# Mutating a nanobody against a TerB family protein

Target, a TerB family tellurite resistance protein from Flavobacteriaceae: MSEYLKYNISFYQNLGKLFYAIAAADKVVKAEELTKLQELIENDLLTSHIVNAESKADAQNAIINTFVWLDNDNEYNAEACYNSFVSFLDENRALFSNEINSVIMKIAGKISSSFSGQNKSELIMLAKLNLELKKQHAD

Starting nanobody (VHH): EVQLVESGGGLVQAGGSLRLFCAASGFTVSKYNMAWLRQAPGKRREWVALIYTSGRTSYADSVKDRFTISRDNAKNTVSLQMNSLKPEDTAIYFCARLSFIEPILWGQGTQVTVSS

Folding the sequences together gives this model.
Amino acid sequence: MSEYLKYNISFYQNLGKLFYAIAAADKVVKAEELTKLQELIENDLLTSHIVNAESKADAQNAIINTFVWLDNDNEYNAEACYNSFVSFLDENRALFSNEINSVIMKIAGKISSSFSGQNKSELIMLAKLNLELKKQHAD
Amino acid sequence: EVQLVESGGGLVQAGGSLRLFCAASGFTVSKYNMAWLRQAPGKRREWVALIYTSGRTSYADSVKDRFTISRDNAKNTVSLQMNSLKPEDTAIYFCARLSFIEPILWGQGTQVTVSS
């Protein structure tokens, strides 16, 4: 029952938008950043009980493919990608349990700190994300 | 059936060069983002180089200015020119196709061994 509500392909695509927004804040994304993102997904998201065994490959593919797609376009800046994620979050708050929100913040923080230095834009974005995820869940 | 087949690997002395090729069948390489990844023994795969549908390229810092990814649309291939090779470049190299809709397609890989 609860698995119906948790995670479809669109959920993981929107995580890709978020992670791209953080990685691309005021800098060019490099291939090594994809390696680090892949490791973070494997270590922190796919090892959680949040993602069932049958969805793990689809989750990883959806996040990585969306990230690379956005990096290709160059017409979308980090702030636009972040705002798109927030729109999805606002429309789908029931999918964002406290458990998944904690994992999202952990990965987002590691992206910011693992890619050579944090900048002011990344820190502001992380603070805004934390506030958005703490808003009350819709029933 | 869609496939990727890598070739061009082998044994080379440090400081040498190799060129890897990725032959695609069942799809057109210019319509997809294409990448080279590598996996050293006991390590996870790492992203080495990408070429986007736009023709823009991206590299890991560890290979920047030594490796060049390119695409030959007439032959439907992607290649990786590897110069100034180091023992640390020893790995199995994989070609990958990325798509927004479809799962990542992998080749079988080609071994590159760089001796000191």
């Amino acid at each position: 029952m609860s698995e119906y509500l948790k995670y479809n392909i669109s959920f993981y695509q929107n995580l890709g938008k978020l992670f791209y927004a953080i990685a691309a804040a005021d800098k060019v994304v490099k291939a090594e950043e994809l390696t680090k993102l892949q490791e973070l997904i494997e270590n922190d998201l796919l090892t959680s009980h949040i993602v069932n065994a049958e969805s793990k490959a689809d989750a990883q593919n959806a996040i990585i493919n969306t990230f690379v797609w956005l990096d290709n376009d160059n017409e979308y800046n980090a702030e636009a990608c972040y705002n798109s994620f927030v729109s999805f979050l606002d429309e789908n708050r029931a999918l964002f349990s406290n458990e998944i929100n904690s994992v999202i913040m952990k990965i987002a923080g590691k992206i910011s700190s693992s890619f050579s230095g944090q900048n002011k834009s990344e820190l502001i974005m992380l603070a805004k994300l934390n506030l958005e995820l703490k808003k009350q869940h819709a029933d | 059936e869609v496939q990727l087949v890598e070739s061009g690997g082998g044994l080379v002395q440090a400081g040498g060069s190799l060129r890897l090729f990725c032959a695609a069948s069942g799809f057109t390489v210019s319509k997809y983002n294409m990448a080279w990844l590598r996996q050293a023994p006991g390590k996870r795969r790492e992203w080495v180089a990408l070429i986007y549908t736009s023709g823009r390229t991206s590299y890991a810092d560890s290979v920047k200015d030594r490796f060049t990814i390119s695409r030959d649309n007439a032959k439907n291939t992607v290649s990786l020119q590897m110069n100034s090779l180091k023992p640390e470049d020893t790995a199995i190299y994989f070609c990958a196709r990325l798509s927004f809709i479809e799962p990542i397609l992998w080749g079988q890989g080609t071994q590159v061994t760089v001796s000191s």

## The site

The site was mostly helical and drew mainly on two stretches of the target, V29 to N43 and N61 to N74. Numbering is sequential along each chain and follows no antibody scheme. Every structure and binding effect described here was computed, and none was measured.

The binder's framework lay largely against the first stretch. Its W47 packed against target A31, L34 and T35 and also reached I64, while binder R44 and D61 formed salt bridges with target E42 and K30, respectively. The binder's three variable loops, the CDRs, covered the second stretch: CDR1 met target V68, CDR2 met D71 and N72, and CDR3 ran past N65 and W69.

Each candidate was compared with the baseline, meaning the best design up to that point.

## S99→Q

With S99→Q in the binder's CDR3, predicted binding was weaker. S99 had hydrogen-bonded to target N65 through its backbone. Glutamine has the same backbone groups, so its longer side chain may have been hard to accommodate, but the candidate gave no reliable bound structure in which to check. The starting design remained the baseline.

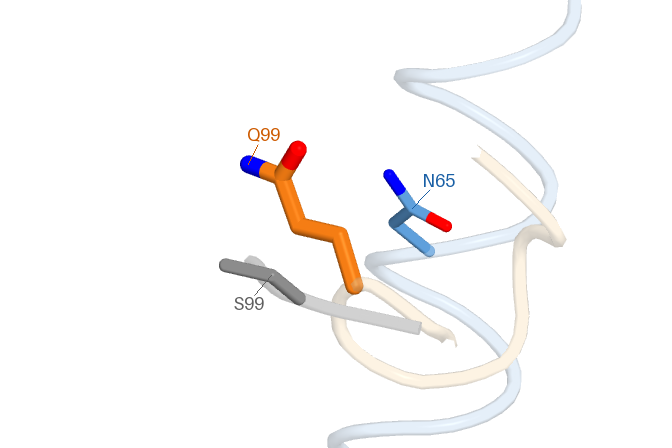
S99→Q laid onto the baseline pose near target N65, with the old side chain gray, the new one orange and the target blue. These views use one predicted model apiece and draw its polar contacts as dashes; the text counts only contacts that most of the models share.

## L98→F/S99→R

The CDR3 pair L98→F/S99→R was predicted to be severely damaging. Binder L98 had rested on target V68, next to the backbone bond from binder S99 to target N65. Both mutations added bulk and may have crowded the loop off the helix. The candidate could not be placed with confidence, and neither mutation could be singled out.

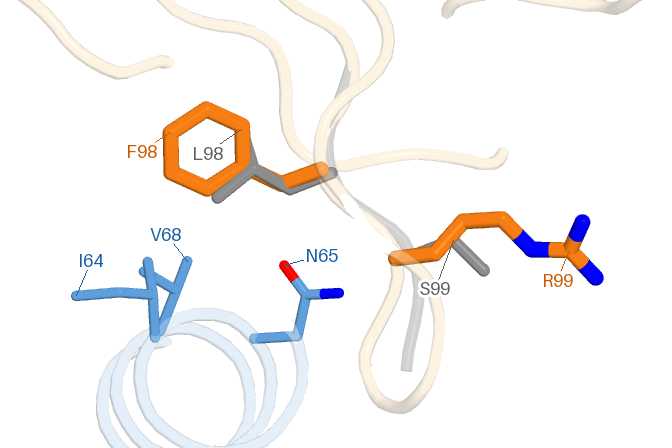
L98→F/S99→R superimposed on the baseline pose, with target I64, N65 and V68.

## S99→A/E102→T

Predicted affinity decreased with S99→A/E102→T. Both CDR3 residues had bonded to target N65 through backbone atoms, which the mutations preserved, so the old contacts did not explain the loss, and the new ones were uncertain. A change in the loop's preferred shape was one possibility, since threonine branches close to the backbone, but the two mutations were not separated.

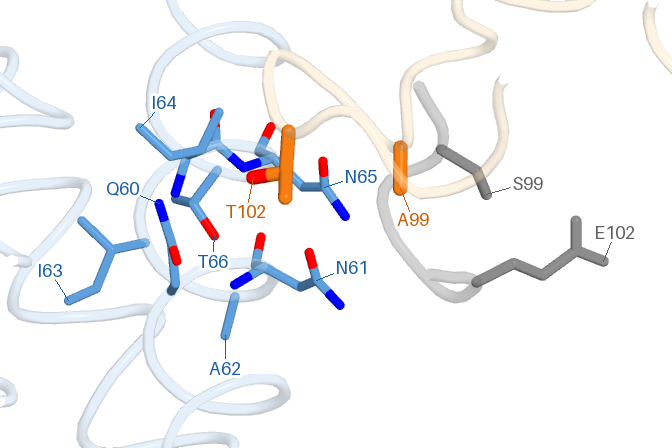
S99→A/E102→T laid onto the baseline pose beside target Q60 through T66.

## S58→G

S58→G, in CDR2, was predicted to be harmful. The binder's serine had hydrogen-bonded to the backbone of target A31. Glycine has no hydroxyl and also loosens the chain, and either effect could have mattered. No dependable model of the complex emerged.

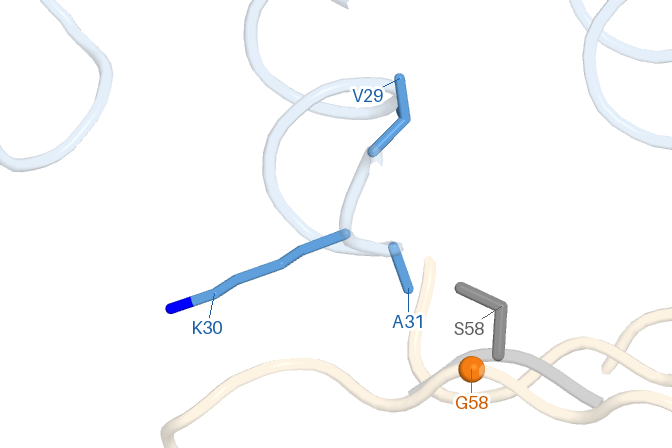
S58→G with target V29, K30 and A31.

## L50→S

Predicted binding was weaker after L50→S. This CDR2 leucine had touched target A31, L34 and V68, a nonpolar patch spanning both stretches of the site. A small, polar serine would probably cover that patch poorly, although the candidate's position on the target was left unresolved.

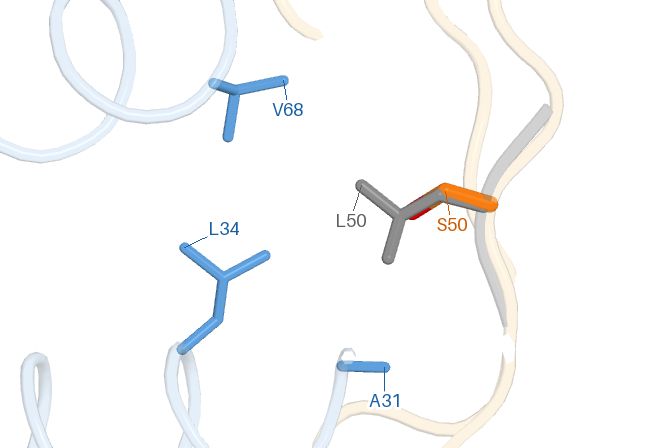
L50→S overlaid on the baseline pose, with target A31, L34 and V68.

## E102→S

The CDR3 mutation E102→S was predicted to be tolerated, with binding about unchanged. Serine kept the backbone hydrogen bond that glutamate had made to target N65, suggesting that neither the charge nor the length of glutamate was needed. With no gain, the mutation was not carried forward.

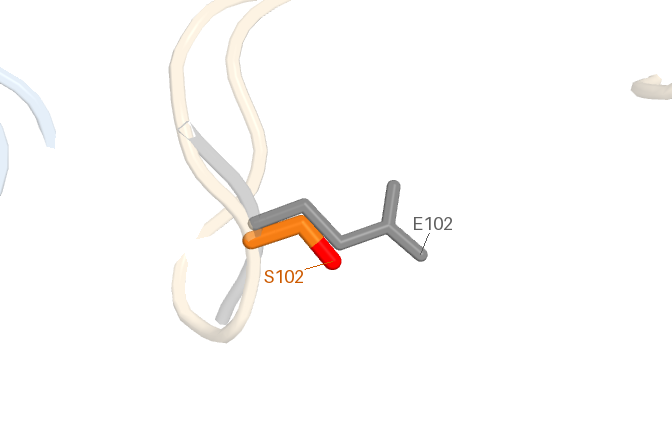
E102→S, with no target residue near enough to be drawn.

## I101→N/I104→V

With I101→N/I104→V in CDR3, predicted affinity decreased sharply. Binder I101 had made no consistent target contact, whereas I104 had leaned on target N61. Valine is one carbon smaller and may have weakened that packing, or asparagine may have altered the loop. No trustworthy pose was available to distinguish these explanations.

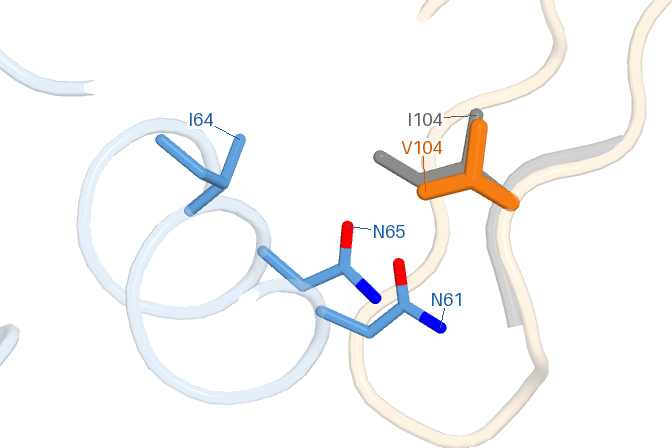
I104→V laid onto the baseline pose, with target N61, I64 and N65.

## I101→G

I101→G was predicted to be advantageous, and this candidate became the baseline. Neither isoleucine nor glycine made steady contact with the target. The gains appeared in CDR2, where the backbone of binder T53 formed a hydrogen bond to target N72, and binder S58 formed one to the backbone of target V29.

Glycine can adopt backbone angles that isoleucine cannot, so it may have let CDR3 relax and the whole binder settle differently. A residue can influence an interface without touching it.

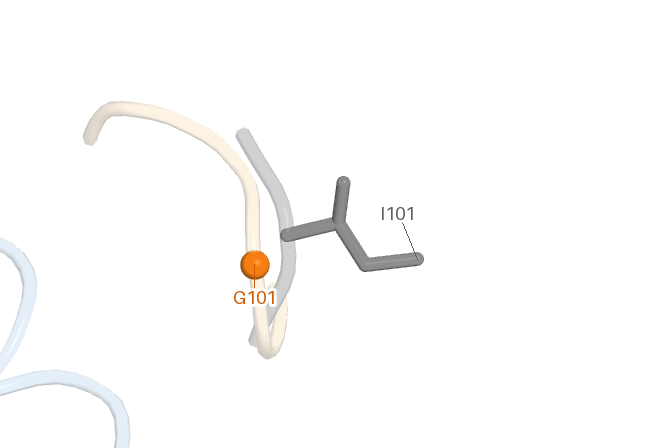
I101→G, with no target residue within drawing distance.

## Y52→S/T53→S

Y52→S/T53→S, in CDR2, made predicted binding much weaker. Binder Y52 had packed against target D71 and N72 and hydrogen-bonded to D71, while T53 had bonded to N72 through both backbone and side chain. The serines retained hydroxyl groups but lacked tyrosine's ring and reach and threonine's methyl group. Lost packing and reach were plausible causes, though the complex could not be modelled reliably.

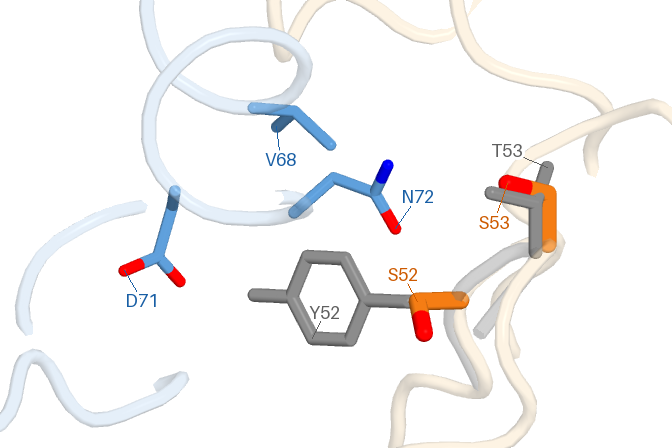
Y52→S/T53→S superimposed on the baseline pose, with target V68, D71 and N72.

## Y59→W/F100→Y

The combination Y59→W/F100→Y was predicted to be harmful. In CDR2, W59 kept the backbone-to-backbone hydrogen bond with target A31, but neighbouring binder S58 lost its bond to target V29. In CDR3, F100 had touched target Q13, T66 and W69, and Y100 retained only the last two. Either mutation could have been responsible, and both were discarded.

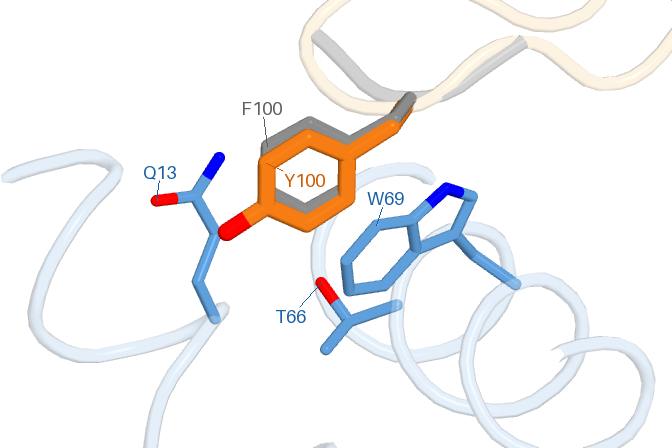
F100→Y with target Q13, T66 and W69.

## N33→I/S99→A

Predicted affinity increased with N33→I/S99→A, and both mutations joined I101→G in the baseline. In CDR1, N33 had lain against target V68 and N72, and I33 kept these contacts and added W69. In CDR3, A99 preserved the backbone bond to target N65.

Target W69 also gained packing from binder T53 and a hydrogen bond from the backbone of binder L98. In exchange, binder L50 no longer packed against target V68, nor binder D61 against target K30, and the bond from binder S58 to target V29 disappeared.

Nonpolar isoleucine plausibly suited the valine and tryptophan surface better than asparagine had, but the credit belonged to the pair. S99→A had now appeared in both a losing and a winning candidate, so its own effect remained unknown.

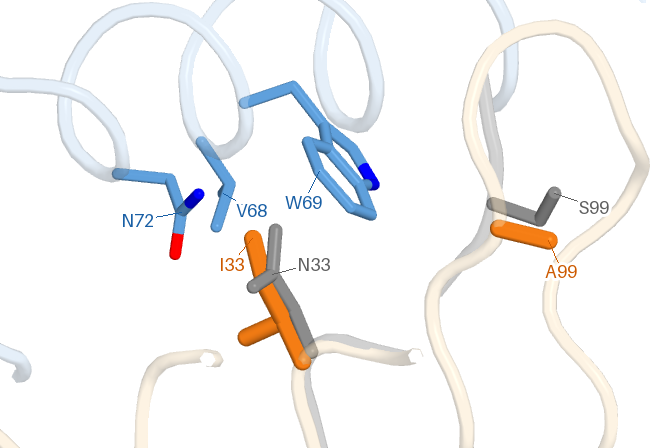
N33→I/S99→A with target V68, W69 and N72.

## L50→Y/Y52→H

The CDR2 pair L50→Y/Y52→H was predicted to be damaging. Binder Y50 kept leucine's contacts with target A31 and L34, reached V68 and hydrogen-bonded to D71. Binder H52 still lay against target D71 and N72, but bonded to N72 where tyrosine had bonded to D71.

These contacts did not explain the decline. Strain from fitting a larger ring was conceivable, as was a poorer bond from histidine. Added contacts did not guarantee stronger predicted binding.

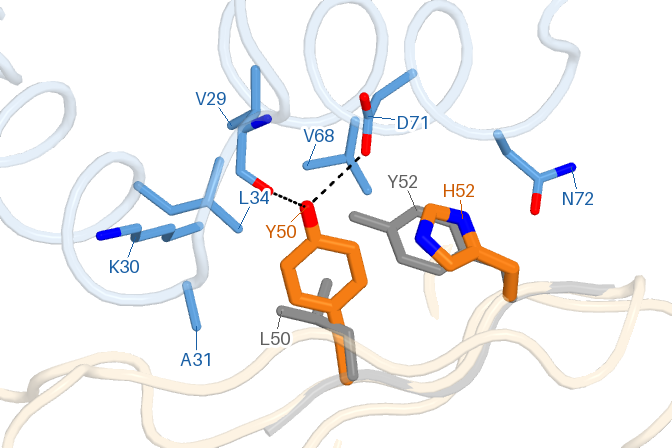
L50→Y/Y52→H with target residues including A31, L34, V68, D71 and N72.

## Y52→R/Y59→I

Y52→R/Y59→I gave weaker predicted binding. Binder R52 kept tyrosine's packing against target D71 and N72, bonded to the backbone of D71 and formed a salt bridge with it. Binder position 59 only grazed the target near A31 and E32, before and after.

However, binder R56 lost its own salt bridge with D71, and binder L50 lifted off target A31 and L34. The two arginines may have competed for one carboxylate, so that the candidate merely exchanged salt bridges while giving up nonpolar packing. A contribution from Y59→I could not be excluded.

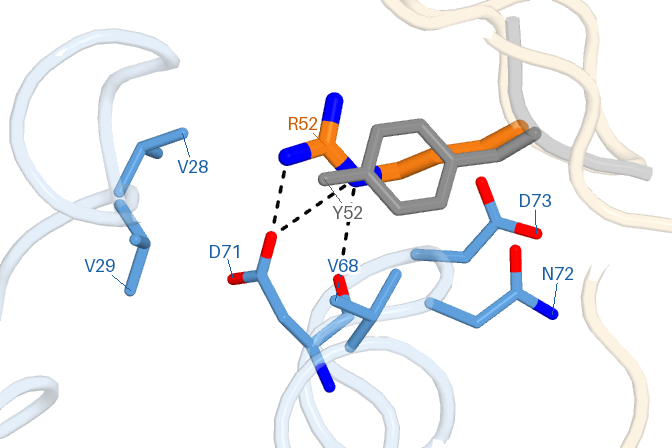
Y52→R with target residues including V68, D71, N72 and D73.

## L50→E

Predicted affinity decreased steeply with L50→E. Binder L50 had covered target A31 and L34, and the candidate had no convincing bound arrangement. Glutamate would bring a charge onto a nonpolar patch, with the acidic target D71 nearby. Together with the milder loss from serine, this suggested that the position needed a hydrophobic side chain.

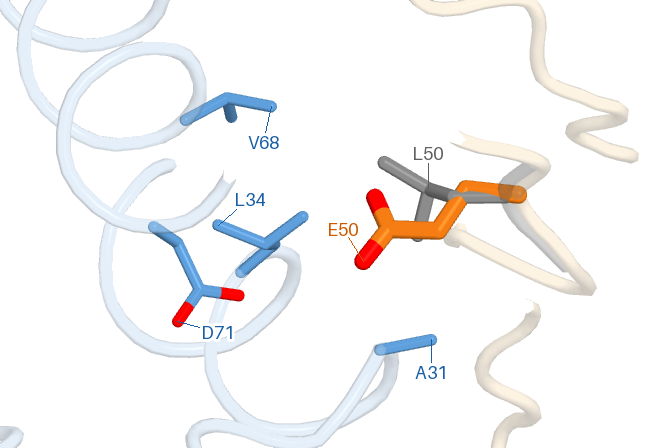
L50→E overlaid on the baseline pose, with target A31, L34, V68 and D71.

## F100→W

F100→W, in CDR3, was predicted to be harmless but no improvement. In this baseline, binder F100 packed only against target W69. Tryptophan kept that contact and added T66, yet the larger ring apparently brought no net benefit, and phenylalanine stayed.

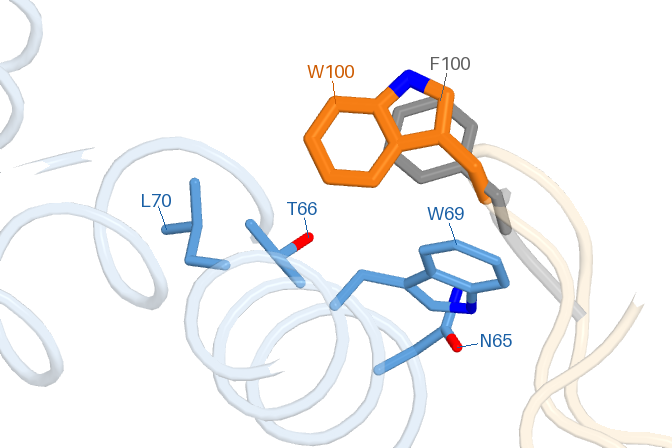
F100→W with target N65, T66, W69 and L70.

## F100→Y

With F100→Y alone, predicted binding was essentially unchanged, and the baseline was retained. The binder's tyrosine rested on target W69 as phenylalanine had. This pointed to Y59→W as the likelier source of the loss in Y59→W/F100→Y, although the two candidates were built on different baselines.

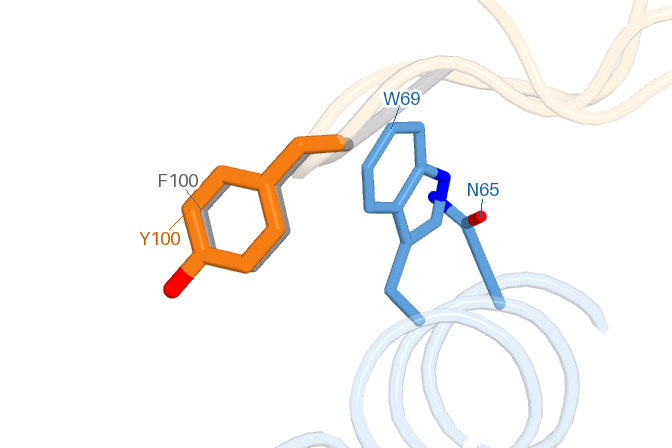
F100→Y with target N65 and W69.

## The resulting design

The best design carried N33→I/S99→A/I101→G: EVQLVESGGGLVQAGGSLRLFCAASGFTVSKYIMAWLRQAPGKRREWVALIYTSGRTSYADSVKDRFTISRDNAKNTVSLQMNSLKPEDTAIYFCARLAFGEPILWGQGTQVTVSS

Its predicted binding was much stronger than that of the starting nanobody, and its interface was modelled with moderate confidence.

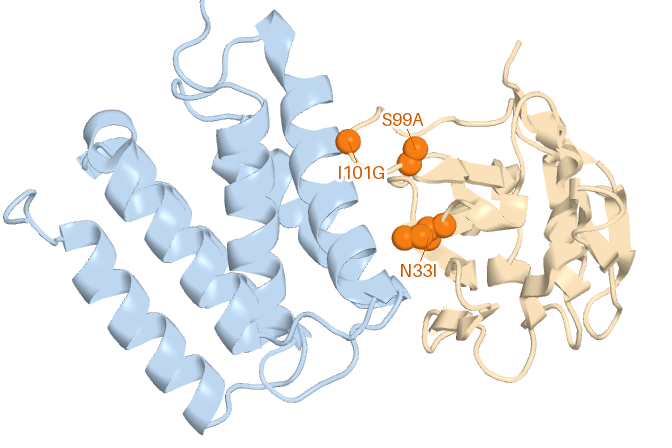
The final complex, with the target pale blue, the binder pale orange and the side chains changed by N33→I/S99→A/I101→G as orange spheres.

## What this target wants from a binder

The predictions favored nonpolar cover for two target patches: A31 and L34 under binder W47 and L50, and V68 and W69 under binder I33, L98 and an aromatic residue at 100, where F, W and Y served about equally. In CDR3 they favored glycine at 101 and a small residue at 99, with the backbones of 99 and 102 holding target N65.

Polar contacts came from binder Y52, T53 and R56 at target D71 and N72, and from binder S58 at the backbone of target A31. Framework residues R44, W47 and D61 remained in the modelled interface but were never varied.

The predictions disfavored a small polar or acidic side chain at binder position 50, glycine at 58 and a long side chain at 99. Paired mutations also argued, less directly, against replacing Y52 or Y59, enlarging L98 or shortening I104.